# Antibody Fv designs against a RelE/ParE family toxin

The target was a type II toxin-antitoxin system RelE/ParE family toxin from Betaproteobacteria.

Target sequence: MPRLIVTERAVEGLERCRRFLSRKAPEAARRAAQIISQQLLHLEKTPAIGRPVDGPPELRELVIPFGDSGYVALYLHDTNDDTVYVLAFRHQHEAGY

Starting design, with heavy (HC) and light (LC) chains each numbered sequentially: VH: QVQLVQSGAEVKKPGASVKVSCKASGYTFDDYYMHWVRQAPGQGLEWMGYIYFLMSIPNYHQNFKDRVTMTRDTSISTAYMELSRLRSDDTAVYYCARGSASDEDGDALAPWGQGTTVTVSS VL: DIVMSQSPSSLSASVGDRVTITCKSSQSLLYSDNGDNLLAWYQQKPGKSPKLLIYWASTRASGVPDRFSGSGSGTDFTLTISSLQPEDFATYYCQQTGLKPTFGQGTKLEIK

All structures and binding outcomes here came from calculation, not from experiment.

1. LC L99F was predicted to be beneficial and was carried forward. In CDR-L3, the leucine had rested against target Val11, Glu12 and Glu15, whereas the phenylalanine covered Glu8, Val11 and Glu12. Elsewhere, HC Met55 gained contact with target Leu41, and LC Leu38 with target Arg19. The larger, flat ring probably fitted this stretch of helix more fully, since glutamate stems offer nonpolar surface alongside the valine.

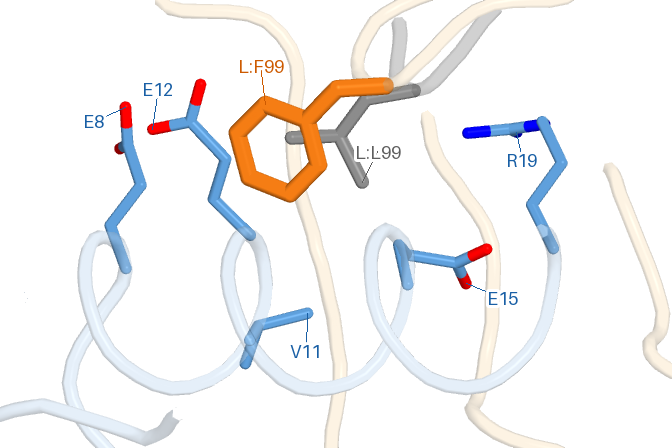
LC L99F is shown with the old side chain in gray, the new one in orange, and target Glu8, Val11, Glu12 and Glu15 in blue. In every panel, a dashed line is a polar contact in that particular model; the text counts only contacts that most of the models share.

2. HC D103Y was predicted to be neutral and was not kept. The CDR-H3 aspartate had touched target Arg23, and the tyrosine extended that contact to Arg19 and Ser22. The wider footprint may only have offset the loss of a negative charge beside the arginines.

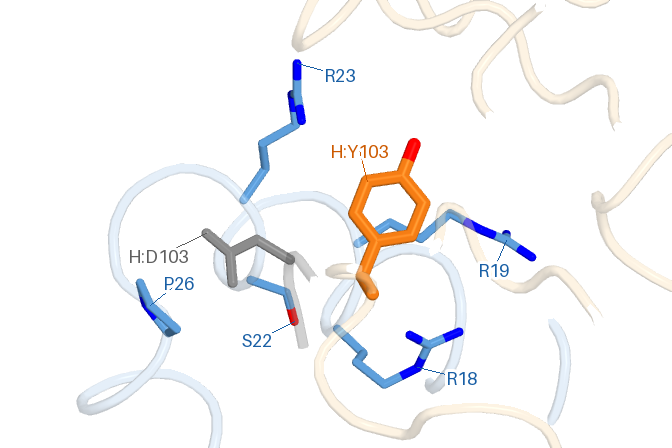
HC D103Y is shown with target Arg19, Ser22 and Arg23.

3. HC D103T left predicted affinity about level with the best design so far, so the aspartate stayed. Threonine lay against target Ser22 instead of Arg23. With acidic, aromatic and small polar residues all faring alike, this position appeared permissive.

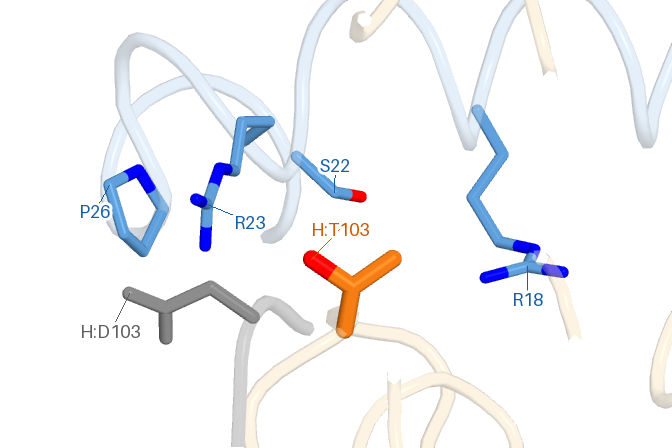
HC D103T appears beside target Ser22 and Arg23.

4. HC Y50H and LC G98A, made together, were disfavored by the calculation and dropped. HC Tyr50 in CDR-H2 had hydrogen-bonded to target Glu15, which the shorter histidine scarcely reached. LC residue 98 in CDR-L3 only grazed target Arg19 as either glycine or alanine, and HC Met55 shifted from target Leu41 to Ile36. The lost hydrogen bond was a plausible cause, although the two changes were not separated.

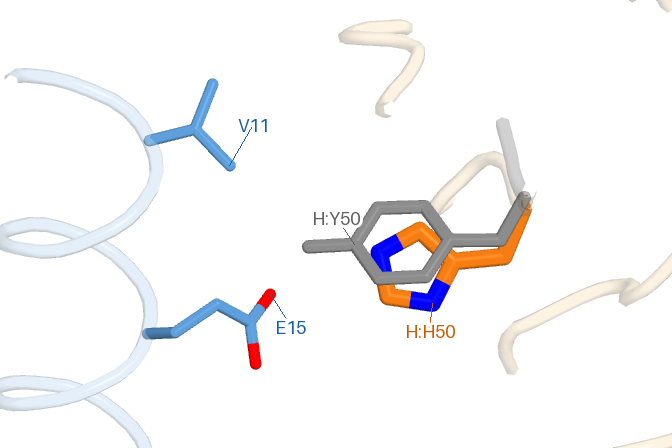
HC Y50H is shown with target Val11 and Glu15.

5. With LC K100R, predicted affinity fell sharply, and the lysine was retained. Both residues lay against target Glu8 from CDR-L3 and formed a salt bridge with it. HC Met55 traded target Leu41 for Leu14, LC Leu38 lost target Arg19, and the backbone of HC Leu54 gained a hydrogen bond to target Ser37. These contacts did not readily explain so large a penalty, but positive charge alone was evidently not enough.

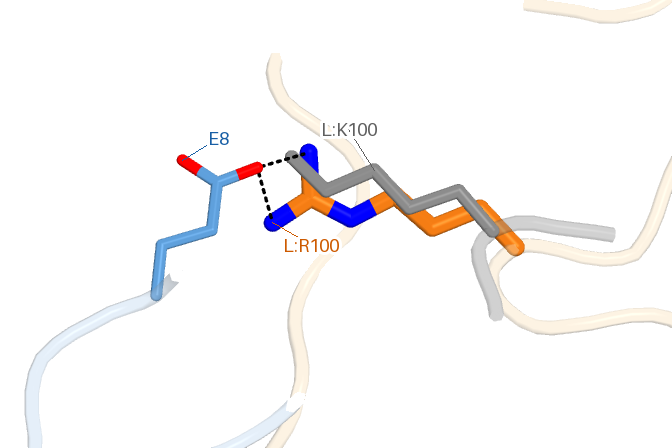
LC K100R appears next to target Glu8.

6. LC F99V was predicted to be severely damaging and was discarded. Where the phenylalanine had spanned target Glu8, Val11 and Glu12, valine met only Glu12 and Glu15. Leucine and phenylalanine had both reached target Val11, so the order of the three suggested that this position needed enough nonpolar bulk to cover that residue.

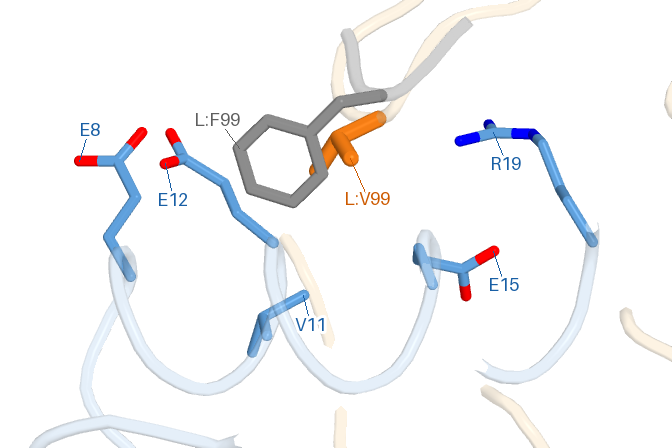
LC F99V is shown with target Glu8, Val11, Glu12 and Glu15.

7. HC S100Y was predicted to be tolerated, without benefit, and was not adopted. Serine and tyrosine alike made only glancing contact with target Arg18 from CDR-H3. The added ring apparently found no useful surface to cover.

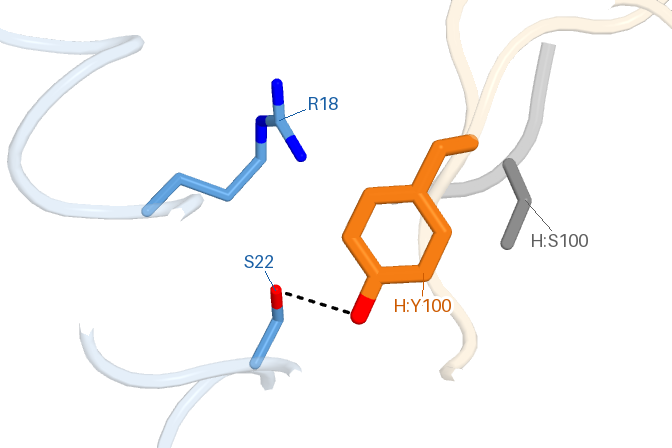
HC S100Y appears with target Arg18 and Ser22.

8. The calculation neither favored nor disfavored HC S100T, and the serine remained. Threonine stayed at the fringe of target Arg18, as serine had. The backbone of neighboring HC Ala101 gained a hydrogen bond to target Ser22, which may have done little more than replace a bond to water.

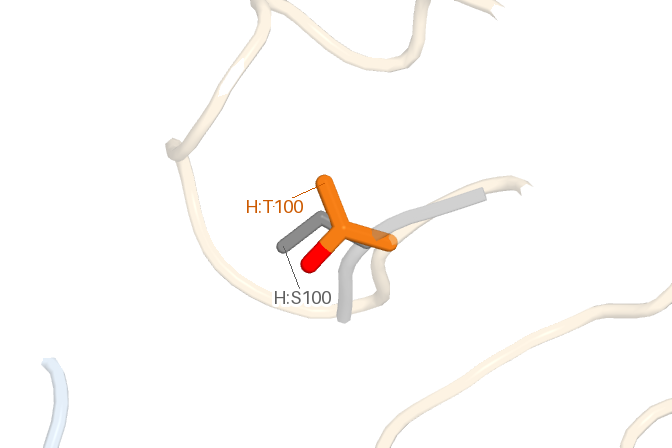
HC S100T is shown alone, with no target residue near enough to draw.

9. LC D33G was predicted to be neutral and was not kept. The CDR-L1 aspartate had leaned on target Phe20, a contact that glycine largely gave up. A carboxylate is a poor partner for a nonpolar ring, so that contact probably contributed little.

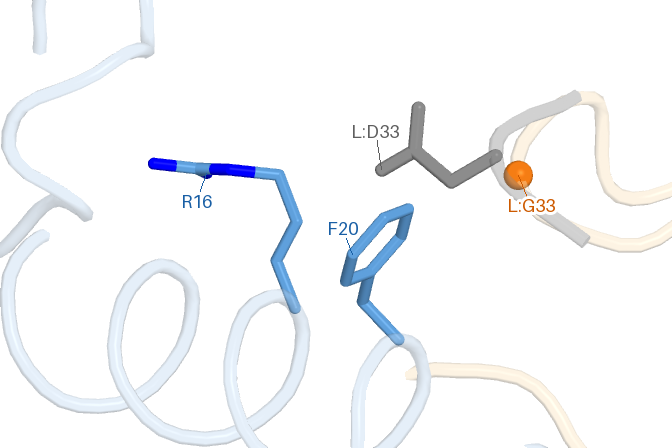
LC D33G is shown near target Arg16 and Phe20.

10. HC Y33W was predicted to be deleterious and was set aside. The CDR-H1 tyrosine had both pressed against and hydrogen-bonded to target Glu15 and Arg18. Tryptophan kept only the packing against Arg18. This charged patch seemed to call for the tyrosine hydroxyl, which can donate and accept hydrogen bonds, more than for a larger ring.

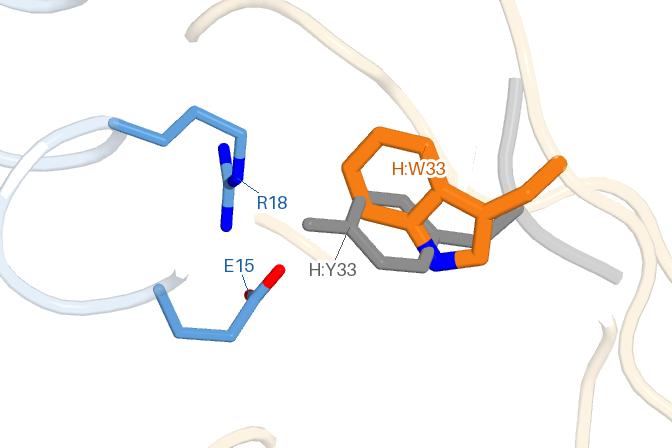
HC Y33W appears with target Glu15 and Arg18.

11. LC K100D was strongly disfavored by the calculation and was dropped. The lysine had formed a salt bridge with target Glu8, but the aspartate design could not be placed reliably on the target, so its contacts were unknown. Repulsion between the two acids was a likely factor, though the arginine result suggested that side-chain shape mattered too.

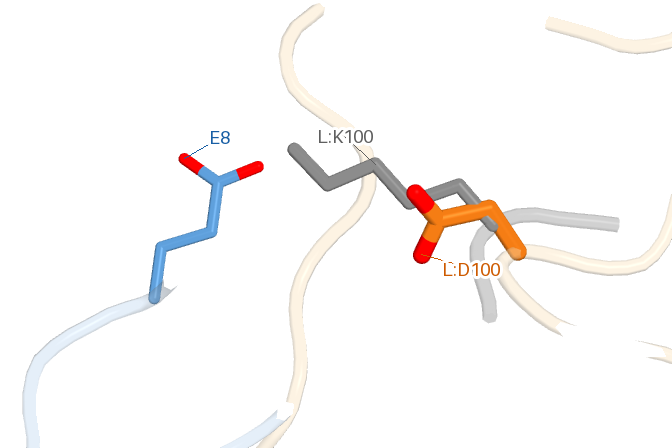
LC K100D is shown with target Glu8.

12. Predicted affinity rose with LC Y31D, which joined LC L99F in the best design so far. The CDR-L1 tyrosine had hydrogen-bonded to the backbone of target Arg16 and rested on Arg19. Aspartate lost that bond and only brushed Arg19, while LC Asn34 gained contact with target Arg23. A negative charge may have suited this arginine-rich surface even without a direct salt bridge, or the loop may have settled more favorably.

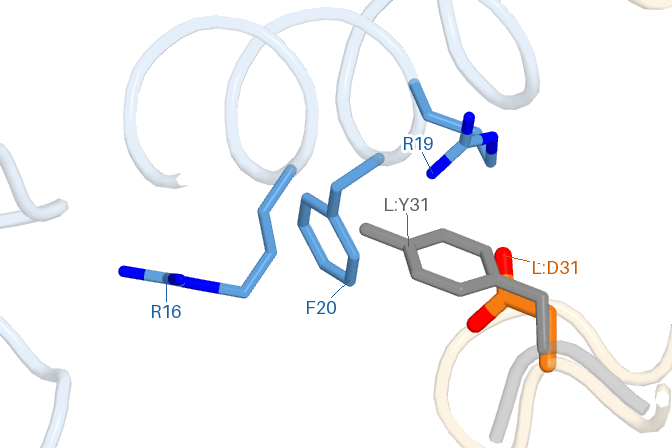
LC Y31D appears with target Arg16, Arg19 and Phe20.

13. LC D31S lowered predicted affinity, so the aspartate was retained. Both side chains made only marginal contact with target Arg19. With serine, however, LC Asn34 moved from target Arg23 to Arg19, and LC Asp33 lost target Phe20. Because serine is also small and polar, the comparison pointed to the aspartate's charge or its influence on the loop, beyond simply removing bulk.

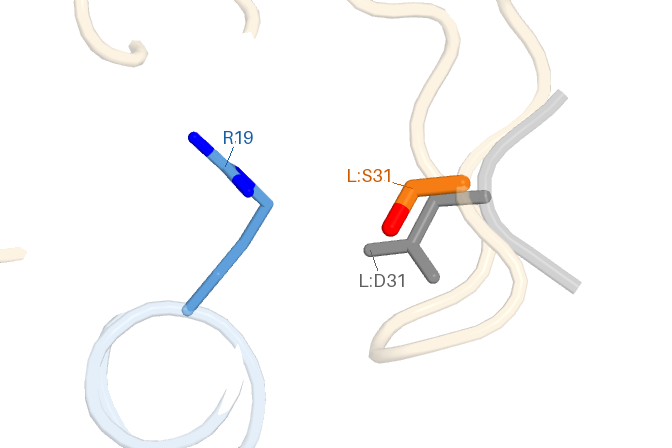
LC D31S is shown beside target Arg19.

14. HC I57L and HC G99M were together predicted to be advantageous, and both were carried forward. In CDR-H2, leucine sat against target Val6, a strand residue, as isoleucine had. In CDR-H3, the glycine had made no consistent target contact, and methionine just reached target Arg18. The backbone of HC Ala101 gained a hydrogen bond to that arginine, HC Asp103 met target Ser22, and LC Asn34 met target Phe20. The benefit may therefore have come indirectly from loop positioning, and neither change could be credited alone.

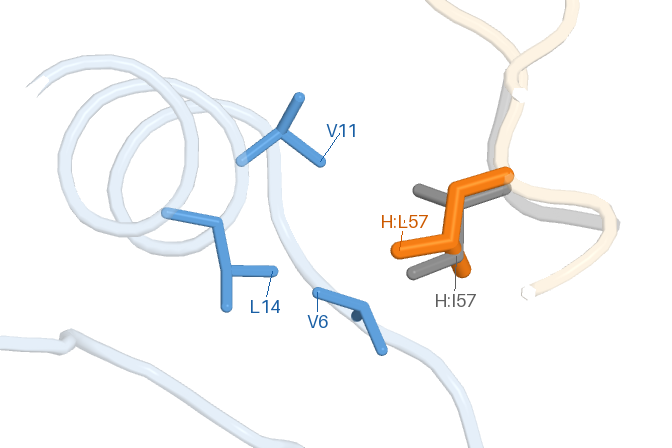
HC I57L appears with target Val6, Val11 and Leu14.

15. HC Y50N was disfavored relative to the best design so far and was not kept. The tyrosine had lain against target Glu15 and hydrogen-bonded to it, whereas asparagine held no lasting contact with the target. HC Tyr33 picked up a hydrogen bond to Glu15, and HC Met55 a contact with target Leu41, without making up the difference. As with histidine, the replacement was probably too short to engage the glutamate.

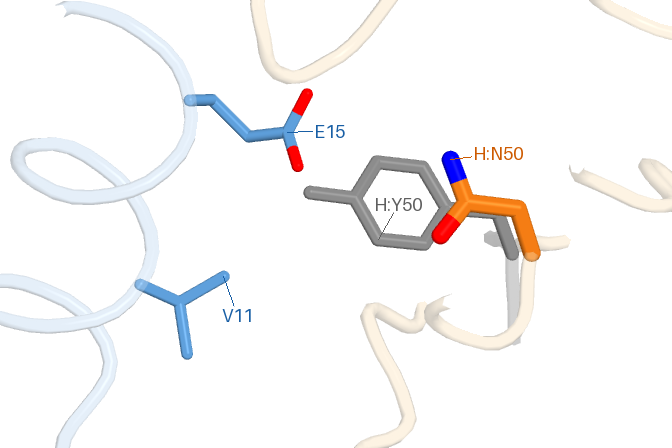
HC Y50N is shown with target Val11 and Glu15.

The best design overall was design 14, which carried LC L99F, LC Y31D, HC I57L and HC G99M. The calculation favored it strongly over the starting design, and its interface was modelled with confidence.

Final sequence: VH: QVQLVQSGAEVKKPGASVKVSCKASGYTFDDYYMHWVRQAPGQGLEWMGYIYFLMSLPNYHQNFKDRVTMTRDTSISTAYMELSRLRSDDTAVYYCARMSASDEDGDALAPWGQGTTVTVSS VL: DIVMSQSPSSLSASVGDRVTITCKSSQSLLDSDNGDNLLAWYQQKPGKSPKLLIYWASTRASGVPDRFSGSGSGTDFTLTISSLQPEDFATYYCQQTGFKPTFGQGTKLEIK

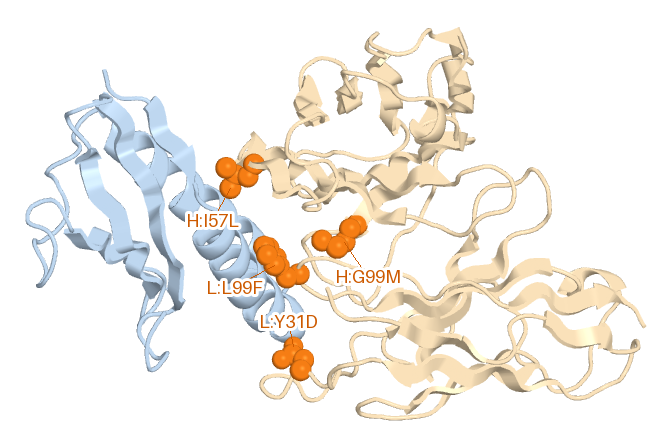
The whole final complex is shown with the target in pale blue, the binder in pale orange, and side chains that differ from the start as orange spheres.

The predictions favored a binder that matched the target's helical surface from its acidic end to its basic end. At the acidic end, they preferred lysine at LC 100 against target Glu8, and phenylalanine at LC 99 across target Val11 and the surrounding glutamates. In the middle, they favored tyrosines at HC 33 and HC 50, hydrogen-bonded in the final model to target Arg18 and Glu15, respectively. Toward the basic end, aspartate was preferred at LC 31. HC Asp107 formed salt bridges with target Arg18 and Arg19, despite lying near Glu15, and LC Asp36 and Trp56 engaged target Arg23, though these binder positions were never varied. Leucine at HC 57 and methionine at HC 99 were favored as a pair.

The predictions argued against arginine or aspartate at LC 100, a small side chain at LC 99, tryptophan at HC 33 and shorter residues at HC 50. The changes tried at HC 100, HC 103 and LC 33 made little difference, even where they added contacts.